An arginine on a helix of the target, a flavin reductase family protein from Alphaproteobacteria, stands out at this binding site, ringed by acidic side chains from both chains of an antibody Fv. The structures here are computer models, so every effect on binding is a prediction rather than a measurement.

Target sequence: MAQVEIVCEPRFINSHSFRTTMSKFATGVAVLTSLHEGQRFGMTINSLTSVSLDPHQILVCLNQGSATGNAIRSSGRFAVNLLDRDQQDVARSFVGRDAKRFDCTACTTSVAGLPLVEGALAYLVCRVSDILPSGDHDIVIGDVVECWQRDGEPLVFYSGAYGSFESDALRLRACGTSA

Starting design: VH: EVQLVESGGGLVQPGGSLRLSCAASGFTFDDYYMNWVRQAPGKGLEWVGEIGSESNGGTTHYAESVKGRFTISRDDSKNSLYLQMNSLKTEDTAVYYCARDDIDNDLWYDPNDGEDPWGQGTTVTVSS VL: DIVMTQTPLSLSVTPGQPASISCKSSQSVKSGNGRNLQNWVLQKPGQSPQRLIYEASDRSSGVPDRFSGSGSGTDFTLKISRVEAEDVGVYYCMQSLNGLTFGQGTKLEIK

Predicted starting complex, target first:
């Protein structure tokens, strides 16, 4: 008789095991920006997901009660600024208390007046399509109305640390091996 | 795993000086605010001060009871936190703990968030 | 400075019975990112402090599920569903939004 895989060993779900398990999913890093009543808002996130190709939709997941999330709910608009490998300091400036945010980060503006992080690898400008609460976060679905990108390498987040991407082809050339 | 190990405690006379160290490992030390907390014999926990990361300006803040006498510094290349204590008083007698603050972000999946942020403490006794 | 106020300051509990500790902050400890920067810390007799709860409701690694935290903004509660002898010690409410400040502590004893 074939061995049946028995799921009888303890499988603990708690905050620690969930966070450590999910930390194995490498992500890009983005700064989410919005504008409400003349005030700029921004926060560092990594919960960006592509949702739909027709219409062009993405989502982000935001902790409920965040200042940026509240601004997005009120204004109906936001931008997602995908960070470049050399922008760790930008990512950190939108994190934590006493964060400098826009005081140390140069921005341009979208046609609609949203802050766009200078030097970013790419951006998506969105109109809110829906906001769906789920647990302790809100799922914000956005219709993409403007996008832009350039050549470069992304800032990466993995296992609680910032890093960068290197393709296998690029790594082999750096080691001095000609093909 | 997160580890914080305090050292440098001892017996010192009033008016003296002492320097405490905290060696950190198991996390990206540069990213975190770090704190000193103390506990006088038979008393509760009392915050001494904090130091931010370089990206948050590296600023320090102190409890009023120690302001002007204590200085917090850090050496990120050595993953080390320091407390320089000058003009010590008998009421500074305590166990001194180093403690890591949490990062306030919405970057999910940091395995360090669930780990105990406290060291084991080092004892400072100020007596004549 | 953010003041943390705990009630009660002392608890005497029969083993197996629930316990509850309240904490109020003088101002909201909710960060700009929406996180409640409130913690519960236990100091058992003769030991260093250990964190039980962070972000108001998340248990630290290794903390039994009989401990639960709740609350938001200014009002927080720690509950122990069934007190055990090993739970004796002093429980501190702590905020981490601006420095670290502690409540006076709640001493839990077995009746």
């Amino acid at each position: 008789m074939a061995q049946v895989e028995i799921v009888c060993e303890p499988r603990f779900i708690n905050s620690h095991s969930f966070r450590t398990t999910m930390s194995k999913f490498a992500t890009g890093v983005a700064v989410l920006t919005s504008l409400h009543e003349g005030q700029r808002f921004g926060m560092t996130i990594n919960s960006l997901t592509s949702v739909s190709l027709d219409p062009h939709q993405i989502l982000v997941c935001l902790n409920q009660g965040s200042a940026t999330g509240n601004a997005i709910r009120s204004s109906g608009r936001f931008a997602v600024n995908l960070l470049d490998r050399d922008q760790q300091d930008v990512a950190r400036s939108f994190v934590g208390r006493d964060a400098k945010r826009f005081d140390c980060t140069a921005c341009t503006t979208s046609v609609a007046g949203l802050p766009l992080v200078e030097g970013a690898l790419a951006y998506l400008v969105c109109r809110v399509s829906d906001i769906l609460p789920s647990g302790d976060h809100d799922i914000v679905i956005g219709d993409v109305v403007e996008c832009w990108q350039r050549d470069g390498e992304p800032l990466v987040f993995y296992s609680g640390a910032y890093g960068s991407f290197e393709s296998d082809a690029l790594r082999l050339r750096a080691c001095g091996t000609s093909a | 795993e997160v580890q914080l190990v305090e050292s440098g405690g001892g017996l010192v006379q009033p008016g003296g000086s002492l320097r405490l160290s905290c060696a950190a490992s198991g996390f990206t030390f540069d990213d975190y605010y770090m704190n000193w907390v103390r506990q006088a014999p038979g008393k509760g926990l009392e915050w001494v001060g904090e130091i931010g990361s370089e990206s948050n300006g590296g600023t320090t803040h102190y409890a009023e009871s120690v302001k002007g006498r204590f200085t917090i510094s850090r050496d990120d290349s050595k993953n080390s936190l320091y407390l320089q204590m000058n003009s010590l008083k008998t009421e500074d007698t305590a166990v001194y703990y180093c403690a890591r603050d949490d990062i306030d972000n919405d970057l999910w999946y940091d395995p360090n968030d669930g780990e105990d942020p406290w060291g084991q403490g080092t004892t400072v006794t100020v007596s004549s | 400075d953010i003041v943390m106020t705990q009630t009660p300051l002392s608890l005497s509990v029969t083993p197996g019975q629930p316990a509850s500790i309240s904490c109020k902050s003088s101002q909201s400890v909710k960060s700009g990112n929406g996180r409640n920067l409130q913690n519960w810390v236990l100091q058992k007799p003769g030991q260093s402090p250990q964190r039980l709860i962070y972000e108001a409701s998340d248990r630290s690694s290794g903390v039994p599920d009989r401990f639960s935290g709740s609350g938001s903004g200014t009002d927080f509660t720690l509950k122990i569903s069934r007190v055990e002898a090993e739970d004796v010690g002093v429980y501190y409410c702590m905020q981490s939004l601006n420095g670290l400040t502690f409540g006076q502590g709640t001493k839990l004893e077995i009746k």

Antibody residues carry H: for the heavy chain or L: for the light chain and are numbered sequentially along each, while target residues have no prefix. The ringed arginine is Arg19, which pairs with H:Asp113, L:Glu55 and L:Asp58. The long CDR-H3 loop lies across Met43 to Asn46, His137, Phe157 and Tyr162, and other antibody loops meet Arg92 and Arg97. Each trial starts from the best design so far and is compared with it.

What happens with H:Tyr33 to Ala together with H:Asp113 to Pro? Predicted binding is much weaker. In CDR-H1, the tyrosine rests against Arg97 and hydrogen bonds to Asp98, while the CDR-H3 aspartate forms a salt bridge with Arg19. Neither replacement can supply those polar interactions, but the variant has no reliably modelled placement, and the loss cannot be assigned to either mutation.

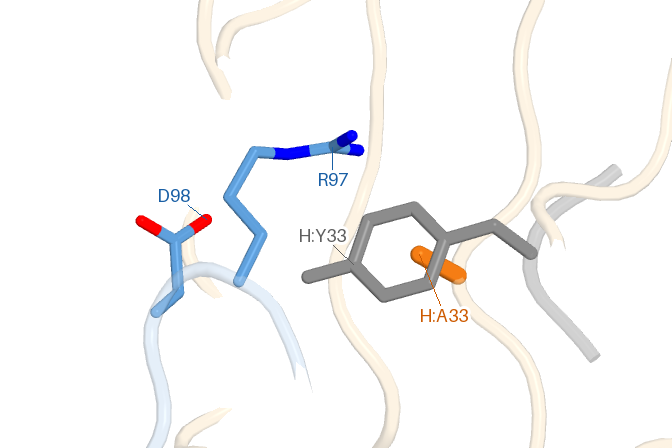
H:Tyr33 to Ala is shown with the old side chain in gray, the new one in orange and the target's Arg97 and Asp98 in blue. Here and below, any dashes link polar atoms that lie close in one sampled model; a bond that most other predictions lack is treated as absent in the text.

How does L:Asn98 to Lys fare in CDR-L3? Predicted binding is about the same, and the mutation is not kept. Both side chains only graze Arg97, which may explain why a positive charge near this arginine costs so little.

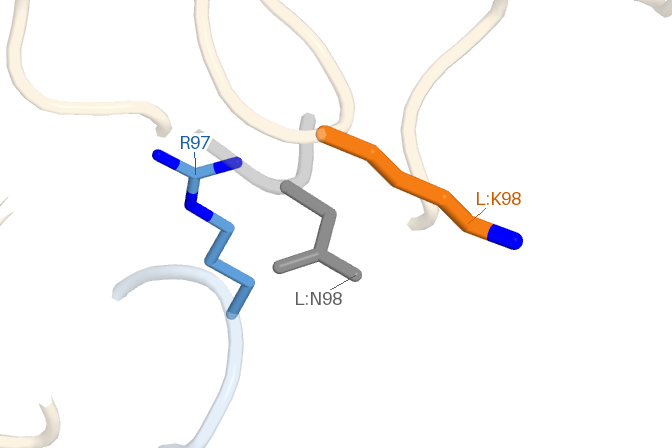
L:Asn98 to Lys is shown beside Arg97.

What follows from H:Ser55 to Pro with L:Asp58 to Ile? The pair performs about equally in silico and is set aside. Proline in CDR-H2 touches Arg92 as serine does. Isoleucine in CDR-L2 gives up a hydrogen bond to Ser15 and a salt bridge with Arg19, and H:Asp110 leaves Gly160. New hydrogen bonds, from the H:Asp113 backbone to Arg19 and from H:Glu115 to His16, may compensate.

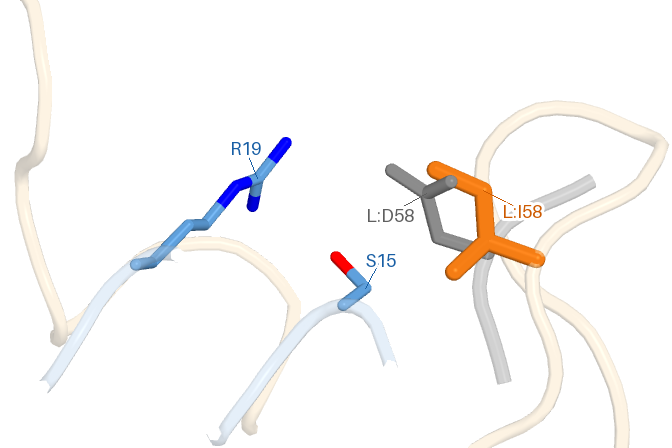
L:Asp58 to Ile is shown with Ser15 and Arg19.

What does L:Leu97 to Tyr do in CDR-L3? The modelled interaction is essentially unchanged, so leucine stays. This position hydrogen bonds to the target's Arg97 through its backbone, which either residue can do. Neighboring L:Asn98 gains a hydrogen bond to the same arginine without evident benefit.

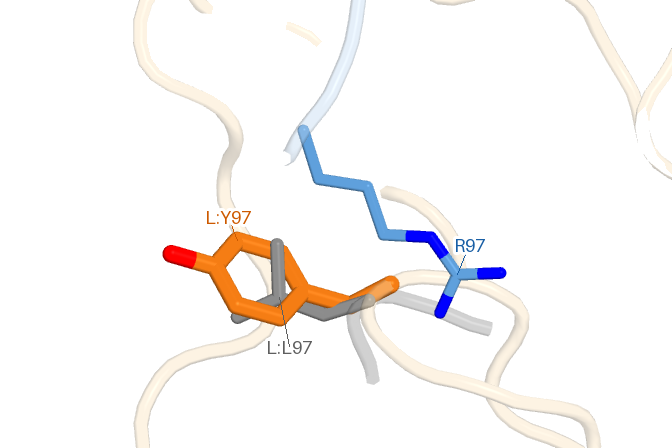
L:Leu97 to Tyr appears next to the target's Arg97.

How does the design respond to H:Asp106 to Asn plus L:Gly34 to Tyr? The combination is computed to be unfavorable. The CDR-H3 aspartate lies against Met43 and Asn63, hydrogen bonding to His137 and the Asn63 backbone. The CDR-L1 glycine skims Asn63 through Ser66, where a bulky ring might not fit. That remains a guess, since both positions change and the variant cannot be placed with confidence.

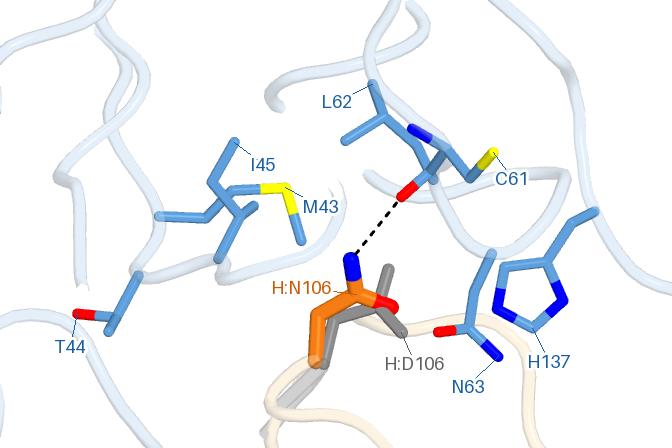
H:Asp106 to Asn is shown among target residues including Met43, Asn63 and His137.

What about H:Asp106 to Glu combined with L:Asn98 to Lys? The result is computed to be neutral, and neither mutation is carried forward. Glutamate preserves the aspartate's charge and hydrogen bonds, and its longer side chain also reaches Ile45. The lysine again only brushes Arg97. There seems to be room for extra length at H:106, with no clear reward here.

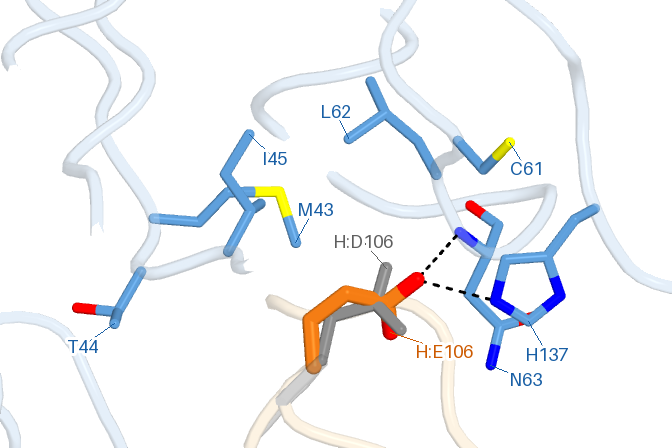
H:Asp106 to Glu is shown with Met43, Ile45, Asn63, His137 and their neighbors.

What is the effect of H:Asn56 to Gln in CDR-H2? Predicted binding hardly moves, and asparagine remains. It makes only glancing contact with Arg92, Val95 and Arg97 through Ala99, and glutamine retains just a light touch on Arg92. Such marginal contacts probably contribute little.

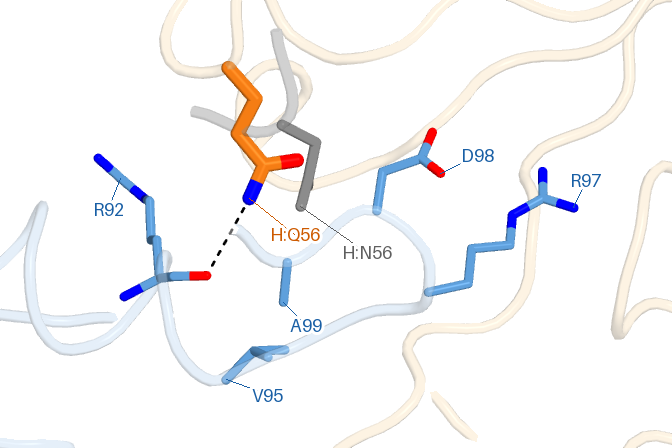
H:Asn56 to Gln appears with Arg92, Val95, Arg97, Asp98 and Ala99.

How do H:Asp104 to Glu and H:Pro111 to Thr perform together in CDR-H3? The variant underperforms badly in silico. Beforehand, H:Asp104 lies against Gly96 with a hydrogen bond between their backbones, and the proline nestles against Ser23 and Ser159. No dependable arrangement emerges afterward. Proline restricts backbone motion, so a change in loop shape is plausible, but either mutation could be responsible.

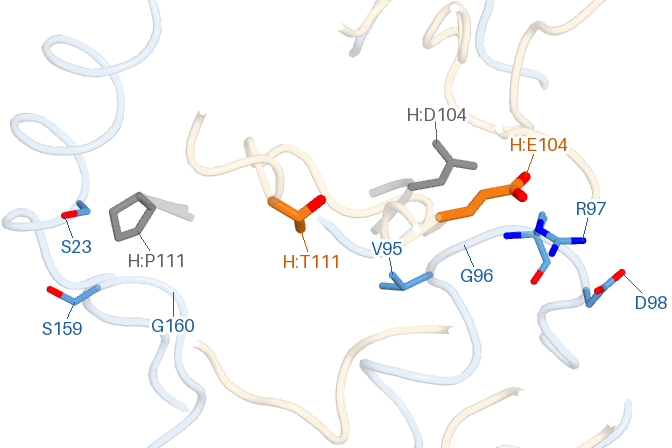
H:Asp104 to Glu and H:Pro111 to Thr are overlaid on the earlier design's placement, near Ser23, Gly96 and Ser159.

What comes of H:Asp106 to Asn paired with H:Trp108 to Lys? Predicted binding is stronger, and this becomes the best design so far. Asparagine keeps the Met43 contact, adds Ile45 and hydrogen bonds to the Cys61 backbone, in place of the aspartate's bonds to Asn63 and His137. Lysine loses the tryptophan's contact with Cys61 but preserves the backbone hydrogen bond to Asn46, and still touches and hydrogen bonds to His137.

A large aromatic ring therefore seems unnecessary at H:108, where a slender, flexible hydrogen bond donor can serve. Neither mutation earns the credit alone. Since the same asparagine appears in the unfavorable pair with L:Gly34 to Tyr, the accompanying mutation evidently matters.

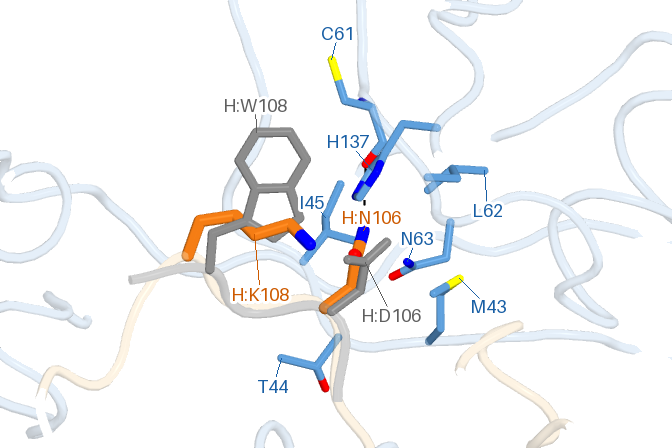
H:Asp106 to Asn and H:Trp108 to Lys are shown with target residues including Met43, Ile45, Cys61 and His137.

What does H:Asp101 to Glu do near the start of CDR-H3? The modelled interaction gets stronger, and the mutation joins the best design so far. Both acids form a salt bridge with Arg97, while elsewhere H:Ser55 loses contact with Arg92. Glutamate's extra methylene may let it meet Arg97 with less strain, although the contacts alone do not explain the gain.

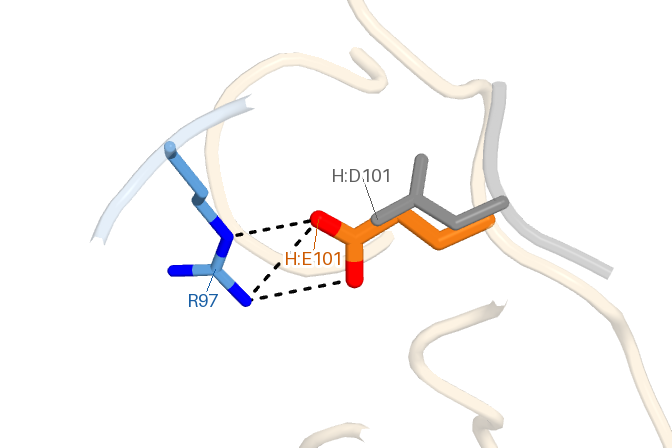
H:Asp101 to Glu is shown beside Arg97.

How does H:Asp113 to Tyr turn out? It is computed to be strongly unfavorable. Tyrosine lies against Arg19 but cannot replace the aspartate's salt bridge. The light chain is affected too: L:Glu55 loses its salt bridge with Arg19, L:Tyr54 no longer rests against that arginine, and L:Asn33 leaves Met43. The aspartate may help hold Arg19 where its other partners can reach it.

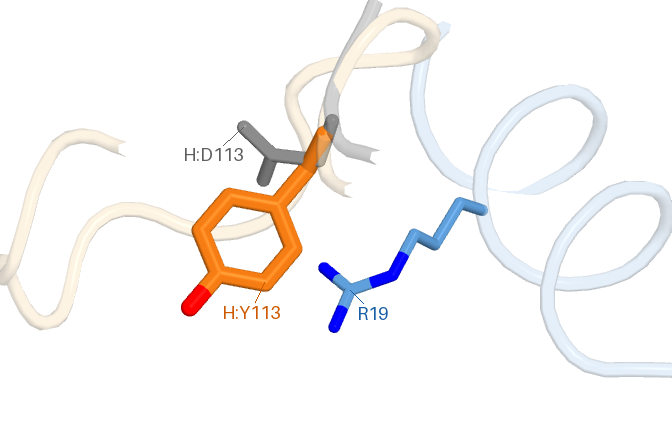
H:Asp113 to Tyr is shown beside Arg19.

What if H:Gly58 to Tyr accompanies H:Asp113 to Tyr? Predicted binding is far weaker than for the best design so far. H:58, in CDR-H2, has no lasting target contact as either residue. Arg19 again loses its salt bridges with H:113 and L:Glu55, and H:Lys108 loses a hydrogen bond it has been making to Asn63. New hydrogen bonds, from H:Tyr33 and H:Asn106 to the target backbone and from L:Arg35 to Asn63, apparently cannot make up the difference.

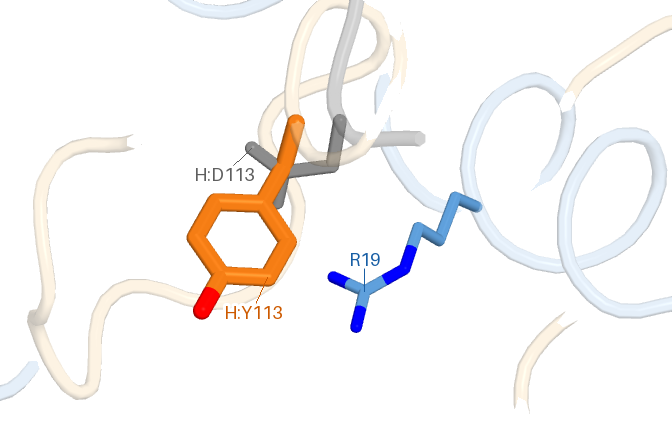
H:Asp113 to Tyr in this double mutant appears with Arg19.

What results from H:Pro111 to Gln with L:Glu55 to Ser? The modelled interaction gets much weaker. Proline fits against Thr20, Ser23 and Ser159, whereas glutamine only skims Arg92, Phe157 and Gly160. In CDR-L2, the short, neutral serine gives up the Arg19 salt bridge and finds no steady partner. Contacts elsewhere with Met43, Asn63 and Gly160 also disappear, suggesting a wider shift that either mutation could cause.

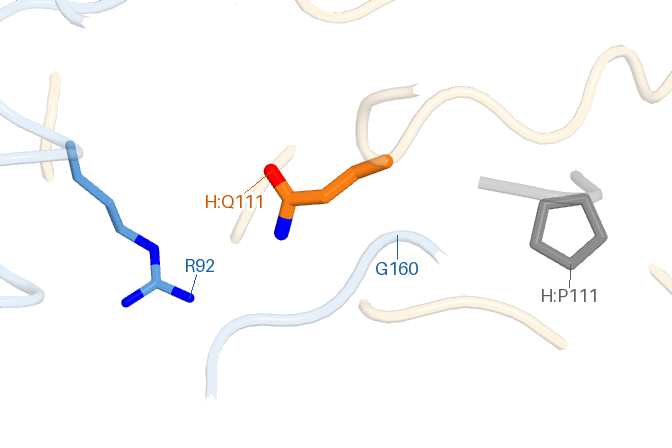
H:Pro111 to Gln is shown near Arg92 and Gly160, with the old binder overlaid on the new placement.

How does H:Gly114 to Asp fare in CDR-H3? It underperforms by a wide margin in silico. Glycine has no steady target contact, and aspartate gains both packing and a hydrogen bond with His16, while H:Tyr109 and H:Asp110 pick up Ser23 and Phe157. However, the links from L:Glu55 to Arg19, L:Asp58 to Ser15 and H:Lys108 to Asn63 all break. The loop may need glycine's flexibility, or another negative charge may unsettle the acids around Arg19.

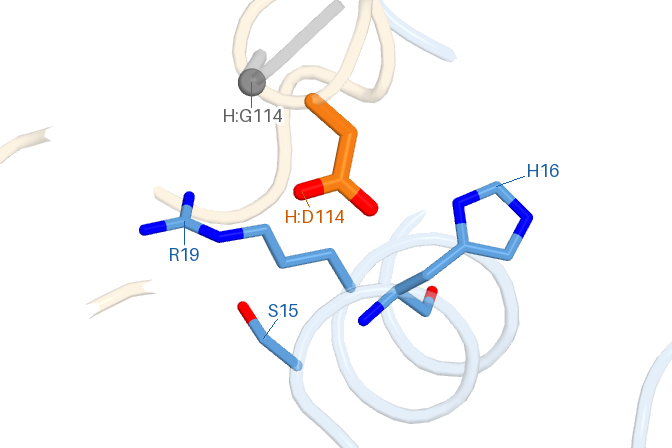
H:Gly114 to Asp is shown with Ser15, His16 and Arg19.

What is the effect of H:Thr28 to Ile in CDR-H1? Predicted binding stays level, and threonine is retained. It only brushes Arg92, and isoleucine does little more, grazing Gln88 as well. The position is probably too peripheral for the added hydrophobic surface to be buried.

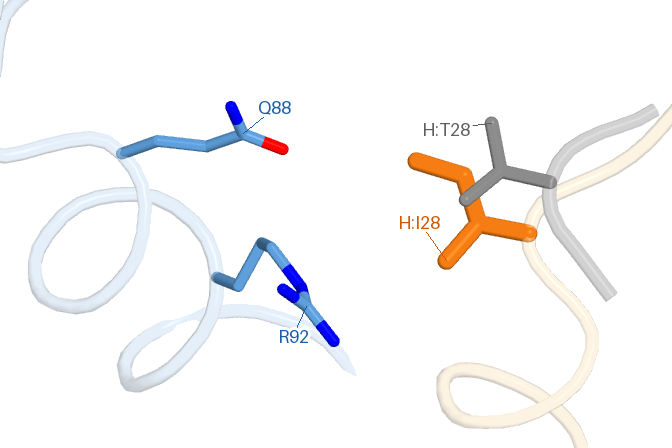
H:Thr28 to Ile appears near Gln88 and Arg92.

What happens with H:Tyr33 to Trp plus H:Asp110 to Glu? The pair is computed to be highly unfavorable. Tryptophan preserves the contact with Arg97 and the hydrogen bond to Asp98, and the longer CDR-H3 acid moves from Gly160 to Phe157. H:Tyr109 gains contact with Ser23, while L:Tyr54 stops resting against Arg19. These modest changes do not readily explain so large a loss.

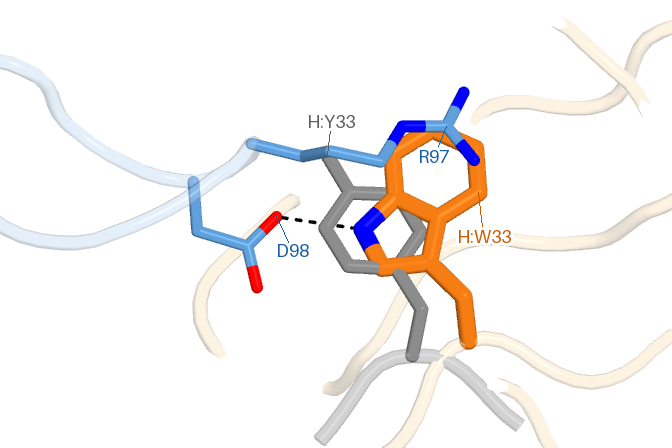
H:Tyr33 to Trp is shown with Arg97 and Asp98.

How does the design respond to H:Asp104 to Tyr? Predicted binding is much weaker, and the variant has no trustworthy placement on the target. The aspartate's backbone hydrogen bonds to the backbone of Gly96, something tyrosine could in principle also do. So close an approach may leave little room for a larger side chain, an inference that also fits the earlier pair containing glutamate here.

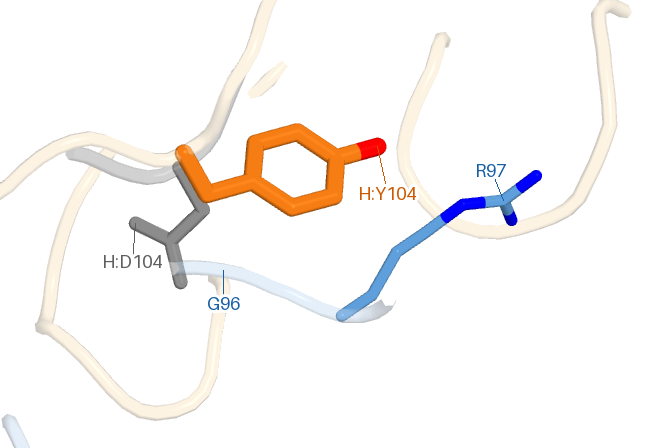
H:Asp104 to Tyr is shown with Gly96 and Arg97.

The best design overall carries H:Asp101 to Glu, H:Asp106 to Asn and H:Trp108 to Lys, all in CDR-H3. It far outperforms the starting design in silico, and its interface is modelled with confidence.

Final design: VH: EVQLVESGGGLVQPGGSLRLSCAASGFTFDDYYMNWVRQAPGKGLEWVGEIGSESNGGTTHYAESVKGRFTISRDDSKNSLYLQMNSLKTEDTAVYYCAREDIDNNLKYDPNDGEDPWGQGTTVTVSS VL: DIVMTQTPLSLSVTPGQPASISCKSSQSVKSGNGRNLQNWVLQKPGQSPQRLIYEASDRSSGVPDRFSGSGSGTDFTLKISRVEAEDVGVYYCMQSLNGLTFGQGTKLEIK

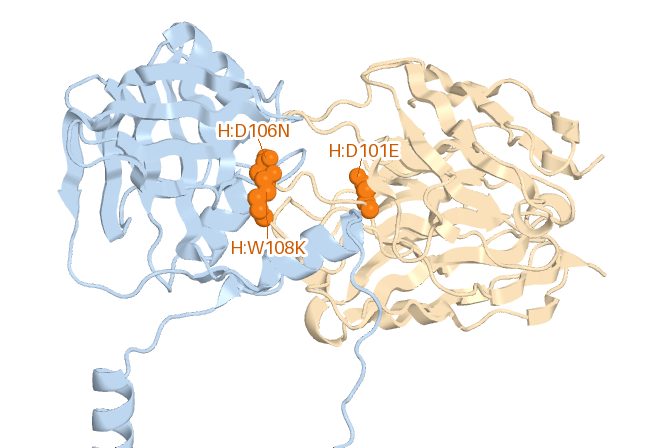
The whole final complex shows the target in pale blue and the binder in pale orange, with side chains that differ from the start as orange spheres.

Against this target, the predictions favor acidic partners for the arginines. Arg19 is held by H:Asp113 and L:Glu55, supported by L:Tyr54, and every variant seen to lose the L:Glu55 salt bridge has much weaker predicted binding. L:Asp58 appears more dispensable. Arg97 pairs with H:Glu50 and with H:101, where glutamate is favored over aspartate, and lies against H:Tyr33. Arg92 pairs with H:Asp31, which no trial tests.

Along CDR-H3, the predictions favor a neutral amide at H:106 together with lysine at H:108, facing Met43, Asn46, Asn63 and His137. H:Leu107 supplies hydrophobic contact with Ile45, Phe157 and Tyr162, and H:Tyr109 with Phe18 and Met22, though neither is varied. Mutations at lightly touching positions such as H:28, H:56 and L:98 offer little.

The predictions argue against tyrosine at H:104 or H:113 and against aspartate at H:114, even though it adds contacts of its own. Less certainly, because the evidence comes from paired mutations, they also favor leaving H:Tyr33, H:Asp110, H:Pro111 and L:Gly34 as they are.